# Redesigning a minibinder for an OTU domain-containing protein

Our target is an OTU domain-containing protein from Apocrita.

Target sequence: MISTARLRCAEGTFRVHNIYGDGNCMFRAISYILWRNEDEHRYLRSMVVQHVKENWHEYGPFVIAEWNISDRQTYDNYMNMVGTFASELECTVATRMYDMNLSIYREINDRHELKRVFHNHVSSQFATARLLFTGNSDSGHYDVLIPD

Starting binder sequence: MEPYKLALEQVRLALAKAGVDVDYDWDNLTEEDVDDIEATASGFSPSTRRIVSAFARIWKEEKSQ

A model of the two together, with the target as the first chain:
């Protein structure tokens, strides 16, 4: 569902696709960007988790830092559970696996203006995942921004 | 993916989600910048503090070589 409200920032004007509000919202948002539906969030979650497990030498230290989980199987059991909130790590891994740039925005108290609070540009040839983050770090939500 | 690049991205993302508006030269951080990042993170969630601490350790190891 795409809102008719237009939000402005330095990069242009956007509309919001509202993501279903559950613990899967990061995976739902990326699923929508990749495949134009949220329903692939379980598949995406499983692919991200598998990639982290296969590259544990690279990602393991951050899994330990984020979750205090020190082995691959425990991470798999935890993060593959539907509804488990993704961390910054899973978001980063997802965008890198699928060759995306990433921008995260917050709404200034007026719903008509956005501030870009994070941008990671990898290649001009990649699509950019544009996420609207609302709430605070431990109770936040992601929606998708669509260029108008 | 190099551990340093991943650590840097994680810290930037964690700080952005926490609402911290900082203007570091992320490509040319100094030890003073890294110490400031750690001090700033001390007021945030335990997971953010752990990510920042891991980053600082990796950064210092990279600079010592």
């Amino acid at each position: 569902m795409i809102s008719t409200a237009r939000l402005r920032c330095a990069e242009g004007t956007f509309r919001v696709h509202n993501i279903y509000g559950d613990g899967n919202c990061m995976f739902r948002a990326i699923s929508y960007i990749l495949w134009r539906n949220e329903d692939e969030h379980r598949y995406l979650r499983s692919m991200v988790v598998q990639h982290v497990k296969e590259n544990w030498h690279e990602y393991g230290p951050f899994v330990i830092a984020e979750w205090n989980i020190s082995d691959r199987q425990t991470y798999d059991n935890y993060m593959n559970m539907v509804g488990t909130f993704a961390s910054e790590l899973e978001c980063t891994v997802a965008t890198r696996m699928y060759d995306m740039n990433l921008s995260i925005y917050r709404e200034i108290n007026d719903r008509h203006e956005l501030k870009r609070v994070f941008h990671n540009h990898v290649s001009s040839q990649f699509a950019t995942a544009r996420l609207l983050f609302t709430g605070n770090s431990d109770s936040g939500h992601y929606d998708v921004l669509i260029p108008d | 993916m190099e551990p340093y690049k991943l650590a840097l991205e994680q810290v930037r993302l964690a700080l952005a989600k926490a609402g911290v508006d900082v203007d570091y030269d992320w490509d040319n951080l100094t030890e003073e910048d890294v110490d400031d990042i750690e001090a700033t993170a001390s007021g945030f969630s335990p997971s953010t503090r752990r990510i920042v601490s891991a980053f600082a350790r990796i950064w210092k190891e990279e600079k010592s070589q």

Every structure and binding effect here is a computational prediction, with nothing measured in a laboratory.

## Trial 1: R12->M

Following R12->M, predicted affinity stays about level with the starting design, which remains the current lead. The binder's arginine, on helix 1, rests against target F118 and hydrogen-bonds to the backbone of target H119. The methionine variant cannot be placed reliably, so contacts don't explain the tie.

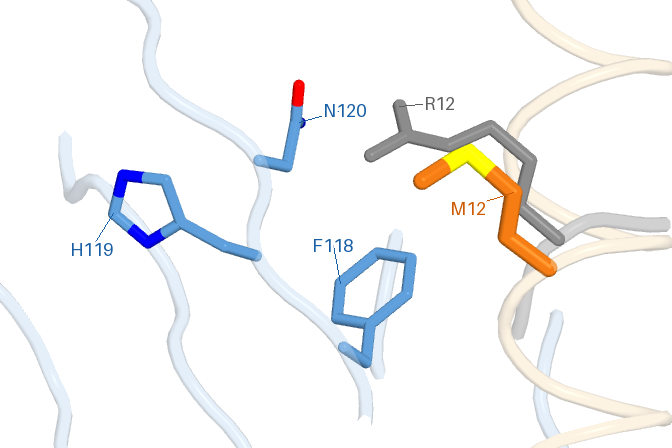
R12->M near target F118, H119 and N120, with the old side chain gray, the new one orange and target residues blue. Throughout, dashed lines are the polar contacts of just the one model drawn; a bond that most other predictions lack is treated as absent in the text.

## Trial 2: L6->I

Here's what L6->I does: it leaves predicted affinity essentially unchanged, and we keep leucine. That leucine, on helix 1, lies against the target's aromatic Y59 and F62. Isoleucine is similarly hydrophobic, which may suffice, although its placement is uncertain.

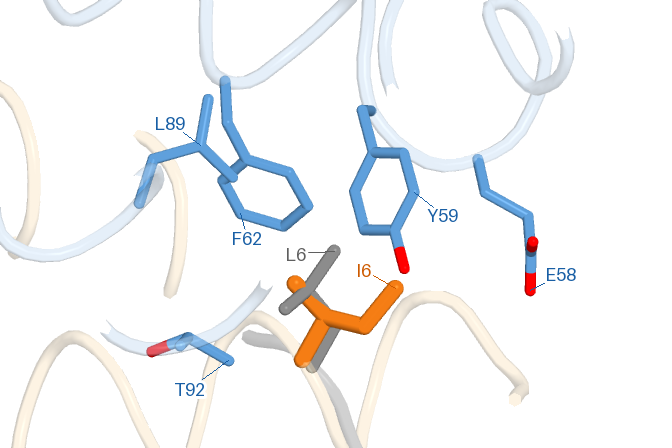
L6->I beside target Y59, F62 and T92.

## Trial 3: I51->V

If we make I51->V, the current lead is matched in predicted binding, so it stays. On helix 3, isoleucine only grazes target A65, E66 and E88, while the smaller valine settles against E66. The missing methyl group apparently matters little.

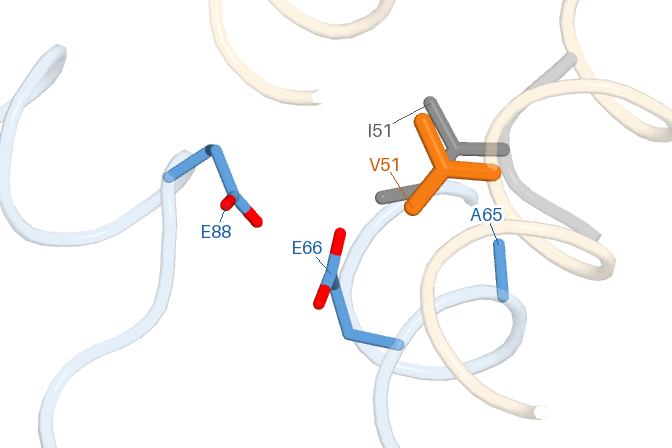
I51->V beside target A65, E66 and E88.

## Trial 4: T48->K

Predicted affinity rises sharply following T48->K, and this becomes the current lead. Threonine, on helix 3, has no lasting partner, but lysine forms salt bridges with target E66 and E88. Reaching this acidic patch with a complementary side chain probably drives the gain. Among other shifts, binder S45 gains a hydrogen bond to target D138, while binder L13 loses touch with target I104.

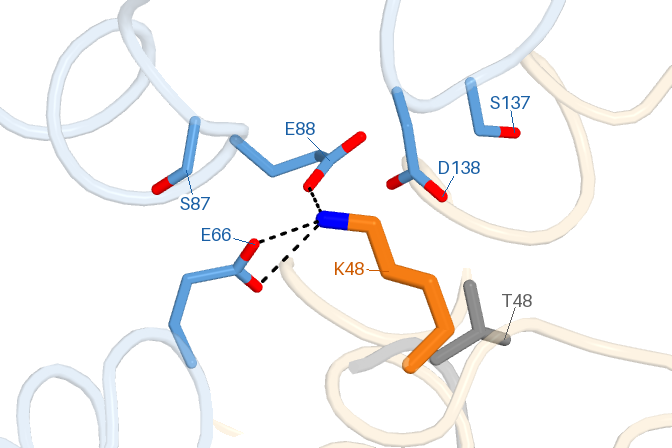
T48->K among target E66, E88 and D138.

## Trial 5: S47->R

Here's what S47->R does: it lowers predicted affinity, so serine stays. Serine, on helix 3, hydrogen-bonds to target E66. Arginine instead forms salt bridges with target E66 and D138 and leans on W67, but binder Q10 loses contact with target F62. Perhaps those new pairings don't repay what they disturb.

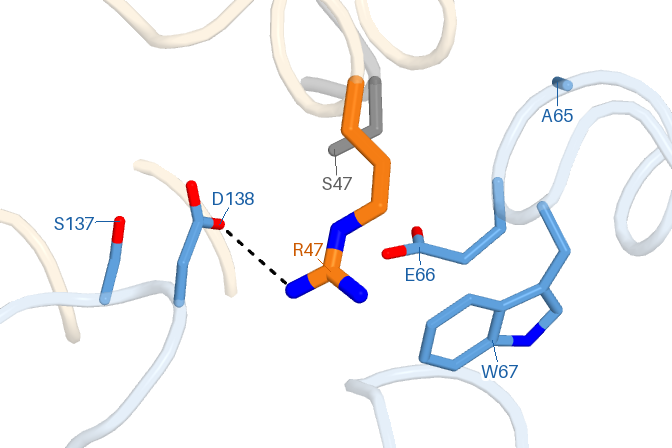
S47->R near target E66, W67 and D138.

## Trial 6: L13->K

If L13->K goes ahead, the current lead is predicted to be by far the better binder, so we keep leucine. It sits on helix 1 against target E88 and F118. The lysine variant has no dependable binding geometry; a plausible cause is the cost of burying a charge beside an aromatic ring.

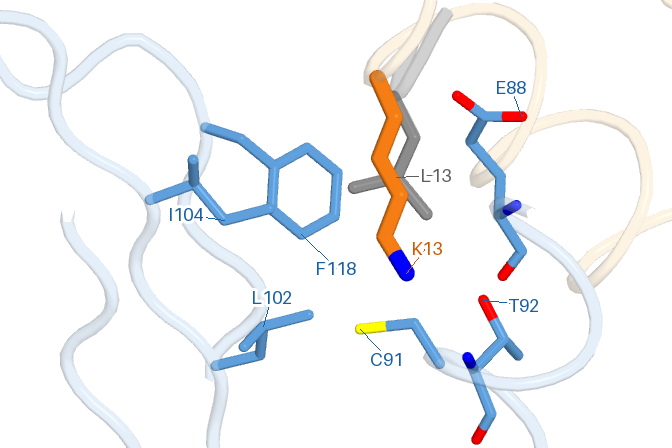
L13->K laid onto the earlier design's pose, near target E88, I104 and F118.

## Trial 7: K17->T

Computed affinity falls steeply following K17->T, and lysine stays. From helix 1, it makes a salt bridge with target E88 and a hydrogen bond to target Y142. Threonine still touches target F133 and S137 and hydrogen-bonds to E88, but loses the salt bridge and the Y142 bond. Both charge and reach seem to matter.

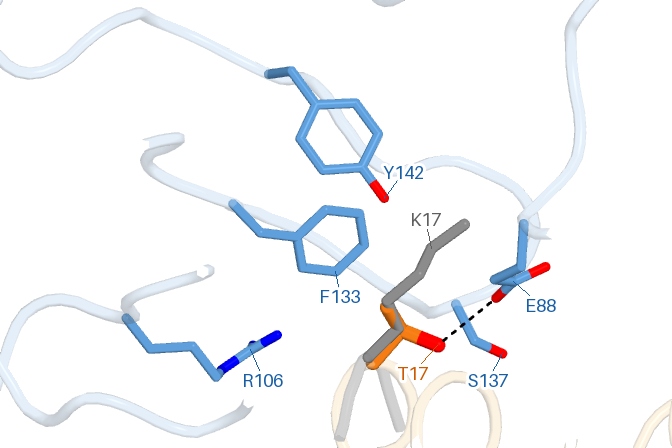
K17->T among target E88, F133, S137 and Y142.

## Trial 8: E2->K

Here's what E2->K does: it weakens predicted binding, and we set it aside. Glutamate, in the binder's opening loop, pairs with target R96 while sitting near the like-charged target E58. Lysine holds on to neither. A positive charge near R96 may be unwelcome.

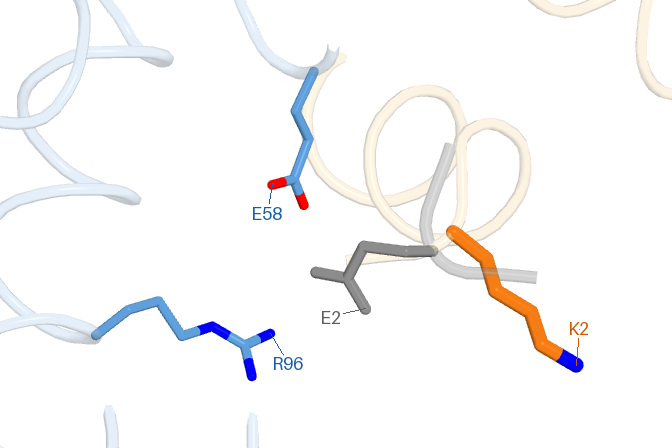
E2->K with target E58 and R96.

## Trial 9: A14->I

If we make A14->I, the current lead is outperformed in predicted binding, so we carry isoleucine forward. Alanine, on helix 1, hardly reaches target E88, whereas isoleucine fits against it. Even glutamate has a nonpolar stretch, and covering it may explain the improvement.

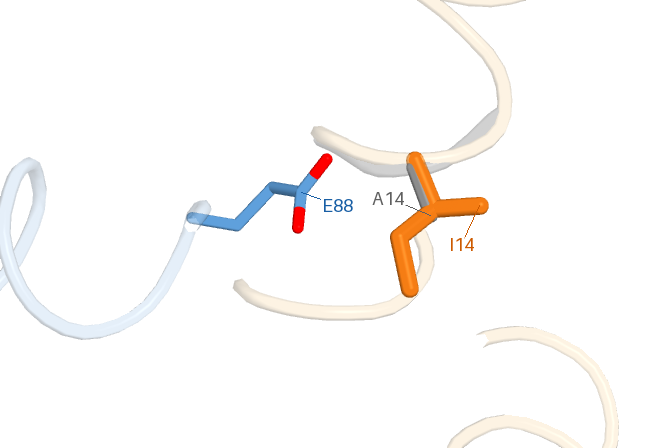
A14->I beside target E88.

## Trial 10: K48->A

Against our new lead, predicted affinity drops heavily following K48->A, so lysine stays. Alanine cannot reach target E66 or E88, and both salt bridges vanish. Binder K17 and S45 also lose their hydrogen bonds to target Y142 and D138, respectively, suggesting that position 48 steadies the surrounding interface.

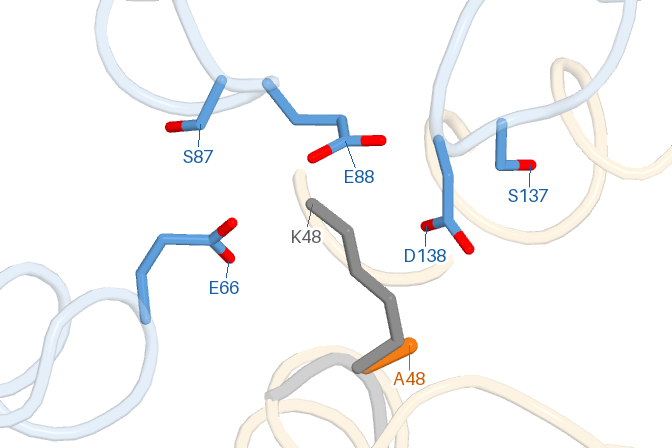
K48->A near target E66, E88 and D138.

## Trial 11: P3->K

Here's what P3->K does: it keeps modelled affinity about the same, and the current lead stands. At the start of helix 1, proline and lysine each merely brush target F62, which probably explains why such different side chains fare alike.

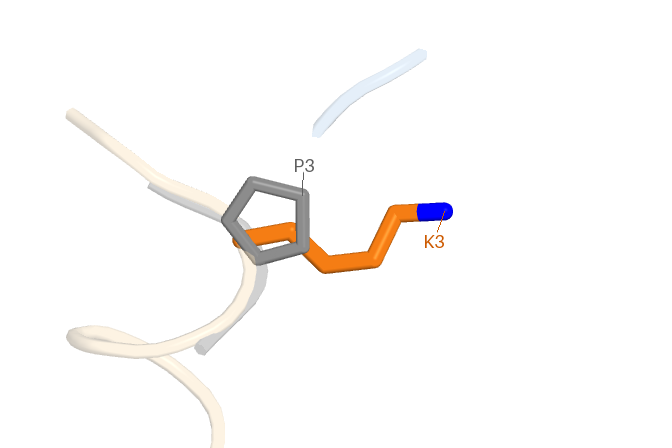
P3->K, with no target residue close enough to be drawn.

## Trial 12: K48->E

If K48->E goes ahead, the current lead is expected to bind far better than the variant, so we retain it. Glutamate finds a hydrogen bond to target S137, but gives up both salt bridges and brings negative charge near target E88 and D138. Attraction has likely turned into repulsion.

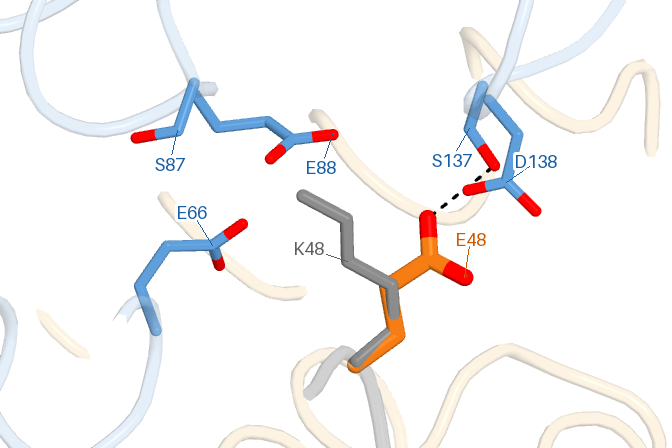
K48->E among target E66, E88, S137 and D138.

## Trial 13: S45->L

Predicted affinity decreases greatly following S45->L, and we keep serine. From the loop before helix 3, it hydrogen-bonds to target D138. Leucine is bulkier and has no hydroxyl, either of which could hurt, but the modelled complex is too uncertain to tell us.

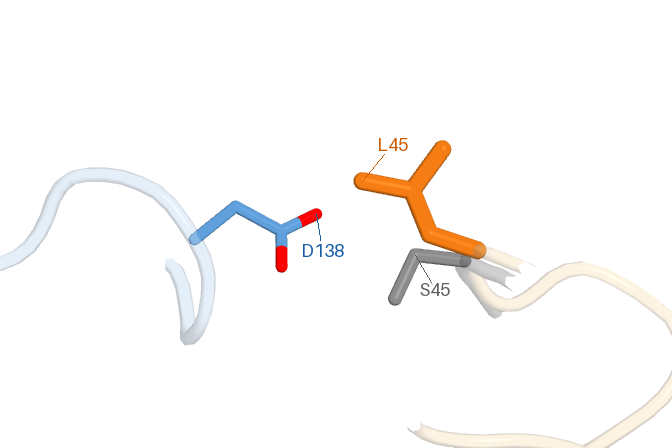
S45->L laid onto the earlier design's pose, beside target D138.

## Trial 14: E2->T/A54->H

Here's what E2->T/A54->H does: it raises predicted affinity, and both substitutions join the current lead. Binder E2 by now has no stable target contact, and neither does threonine. On helix 3, histidine reaches target F62 where alanine had no partner, and binder E9 gains a hydrogen bond to target N120. The contact between rings is a tempting explanation, but we cannot credit either substitution alone.

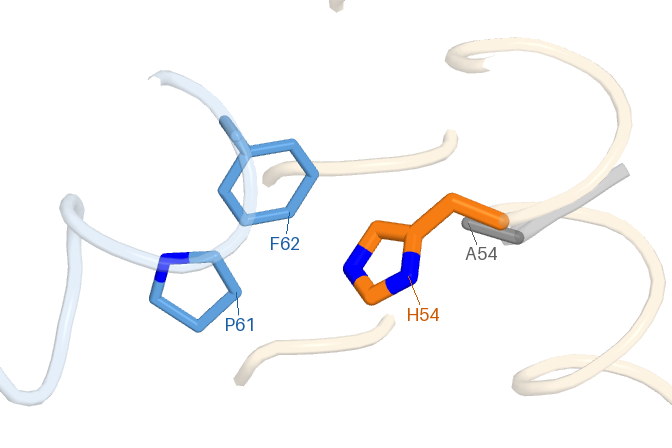
A54->H beside target P61 and F62.

## Trial 15: K48->H

If we make K48->H, the current lead is roughly matched in predicted binding, and lysine stays. Histidine trades the salt bridges for a hydrogen bond to target E88 and close contact with E88 and S137. Binder H54 also gains contact with target A65, as binder I51 loses it. So a well-placed hydrogen bond with some packing can apparently stand in for the salt bridges.

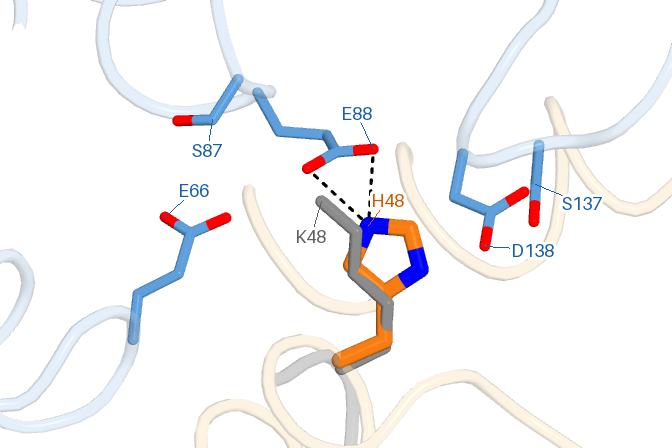
K48->H among target E66, E88 and S137.

## Trial 16: E9->D/K48->Y

Computed affinity falls sharply following E9->D/K48->Y, and we take neither. On helix 1, binder E9 pairs with target R96 and hydrogen-bonds to target T92 and N120; the shorter aspartate loses all those bonds. Tyrosine gives up lysine's salt bridges but meets target E88 and S137 much as histidine does. That casts suspicion on aspartate, though neither substitution is tested alone.

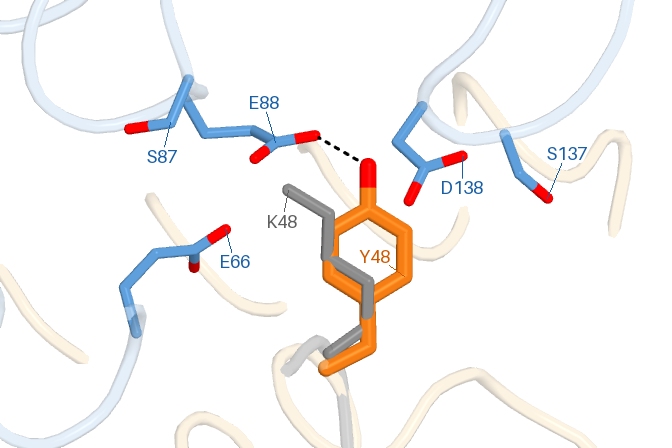
K48->Y among target E66, E88 and S137.

## Trial 17: R12->P/R50->K

Here's what R12->P/R50->K does: it greatly lowers predicted affinity, so both arginines stay. Proline still touches target F118 but loses the hydrogen bond to the H119 backbone, and may distort helix 1. On helix 3, lysine still touches target A65 but loses arginine's bonds to the A65 and E66 backbone. Binder E9 loses its hydrogen bonds too. Either substitution, or both, could be responsible.

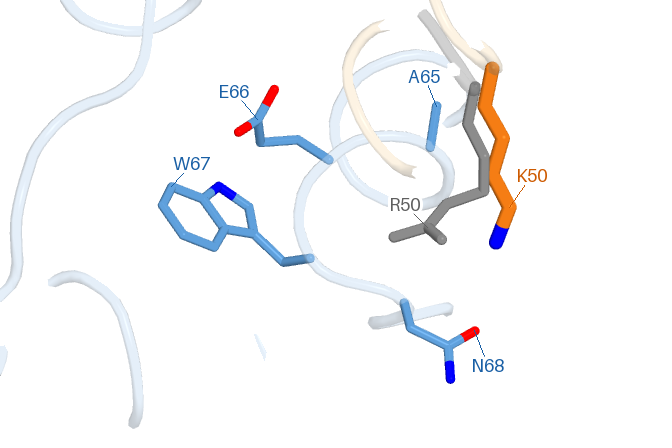
R50->K near target A65 and E66.

## Trial 18: L13->R

If L13->R goes ahead, the current lead remains much the stronger predicted binder, and we keep it. Leucine's seat against target E88 and F118 gives way to an uncertain complex, just as with lysine. This site seems to reject long, charged side chains despite the nearby acid.

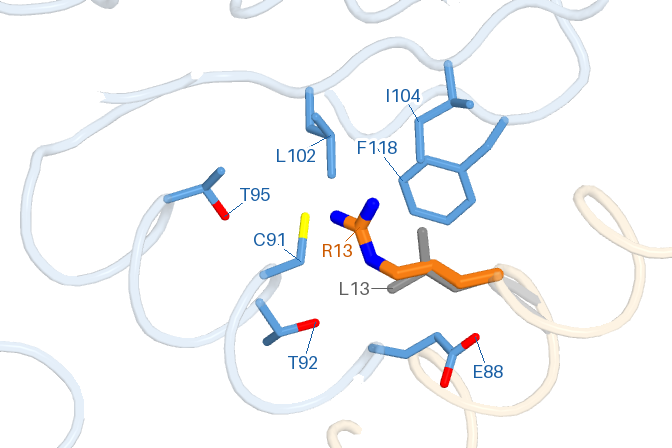
L13->R laid onto the earlier design's pose, near target E88, I104 and F118.

## Trial 19: L6->M/K48->E

Predicted affinity drops steeply following L6->M/K48->E, and neither is kept. Methionine preserves leucine's contacts with target Y59 and F62 and adds T92. Glutamate again forfeits the salt bridges and faces the like-charged target E88. It was very costly alone in an earlier lead, so it could explain this result, leaving methionine's effect unknown.

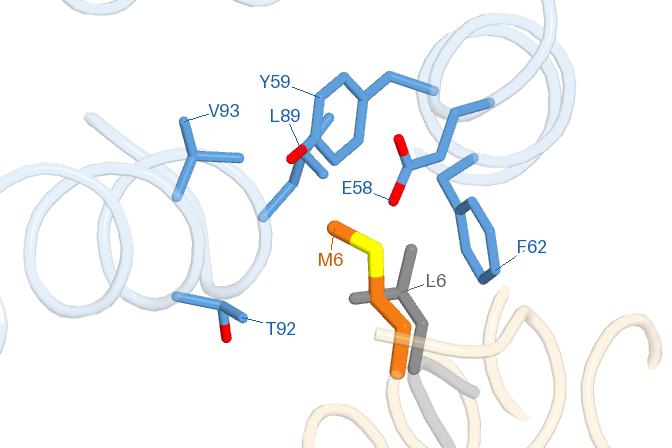
L6->M beside target Y59, F62 and T92.

## What this target wants

Our best design carries E2->T/A14->I/T48->K/A54->H and is predicted to bind far better than the start, with a confidently modelled interface.

Final binder sequence: MTPYKLALEQVRLILAKAGVDVDYDWDNLTEEDVDDIEATASGFSPSKRRIVSHFARIWKEEKSQ

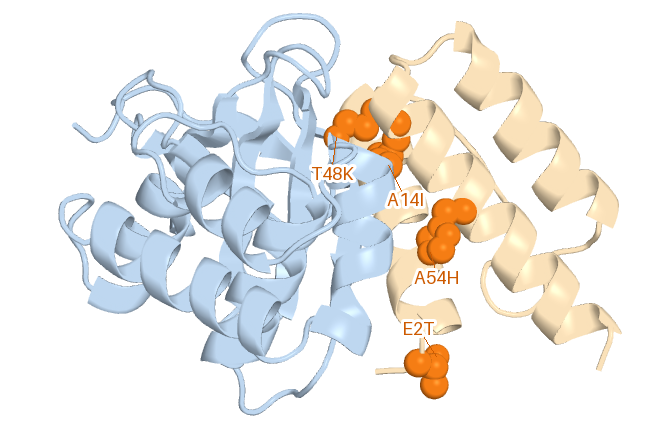
The final complex, with the target pale blue, the binder pale orange and side chains that differ from the start as orange spheres.

The predictions favor a binder that complements the target's acidic E66, E88 and D138. That means lysine at binder position 17, the small hydrogen-bonding serines at 45 and 47, and a partner for E88 at 48, where lysine and histidine do about equally well.

They also favor nonpolar packing along binder helix 1: leucine at 13, isoleucine at 14, and either at 6. Binder E9, Q10 and R50 supply hydrogen bonds, and H54 meets target F62, although their individual contributions remain untested. Binder positions 3, 12 and 51 each tolerate the single substitution tried.

And what should we avoid? The predictions argue against alanine or glutamate at binder position 48, threonine at 17 and leucine at 45, and more tentatively against aspartate at 9, proline at 12 and lysine at 50. They also disfavor positive charge at 2, 13 and 47: even against an acidic surface, a charge seems to help only where it fits.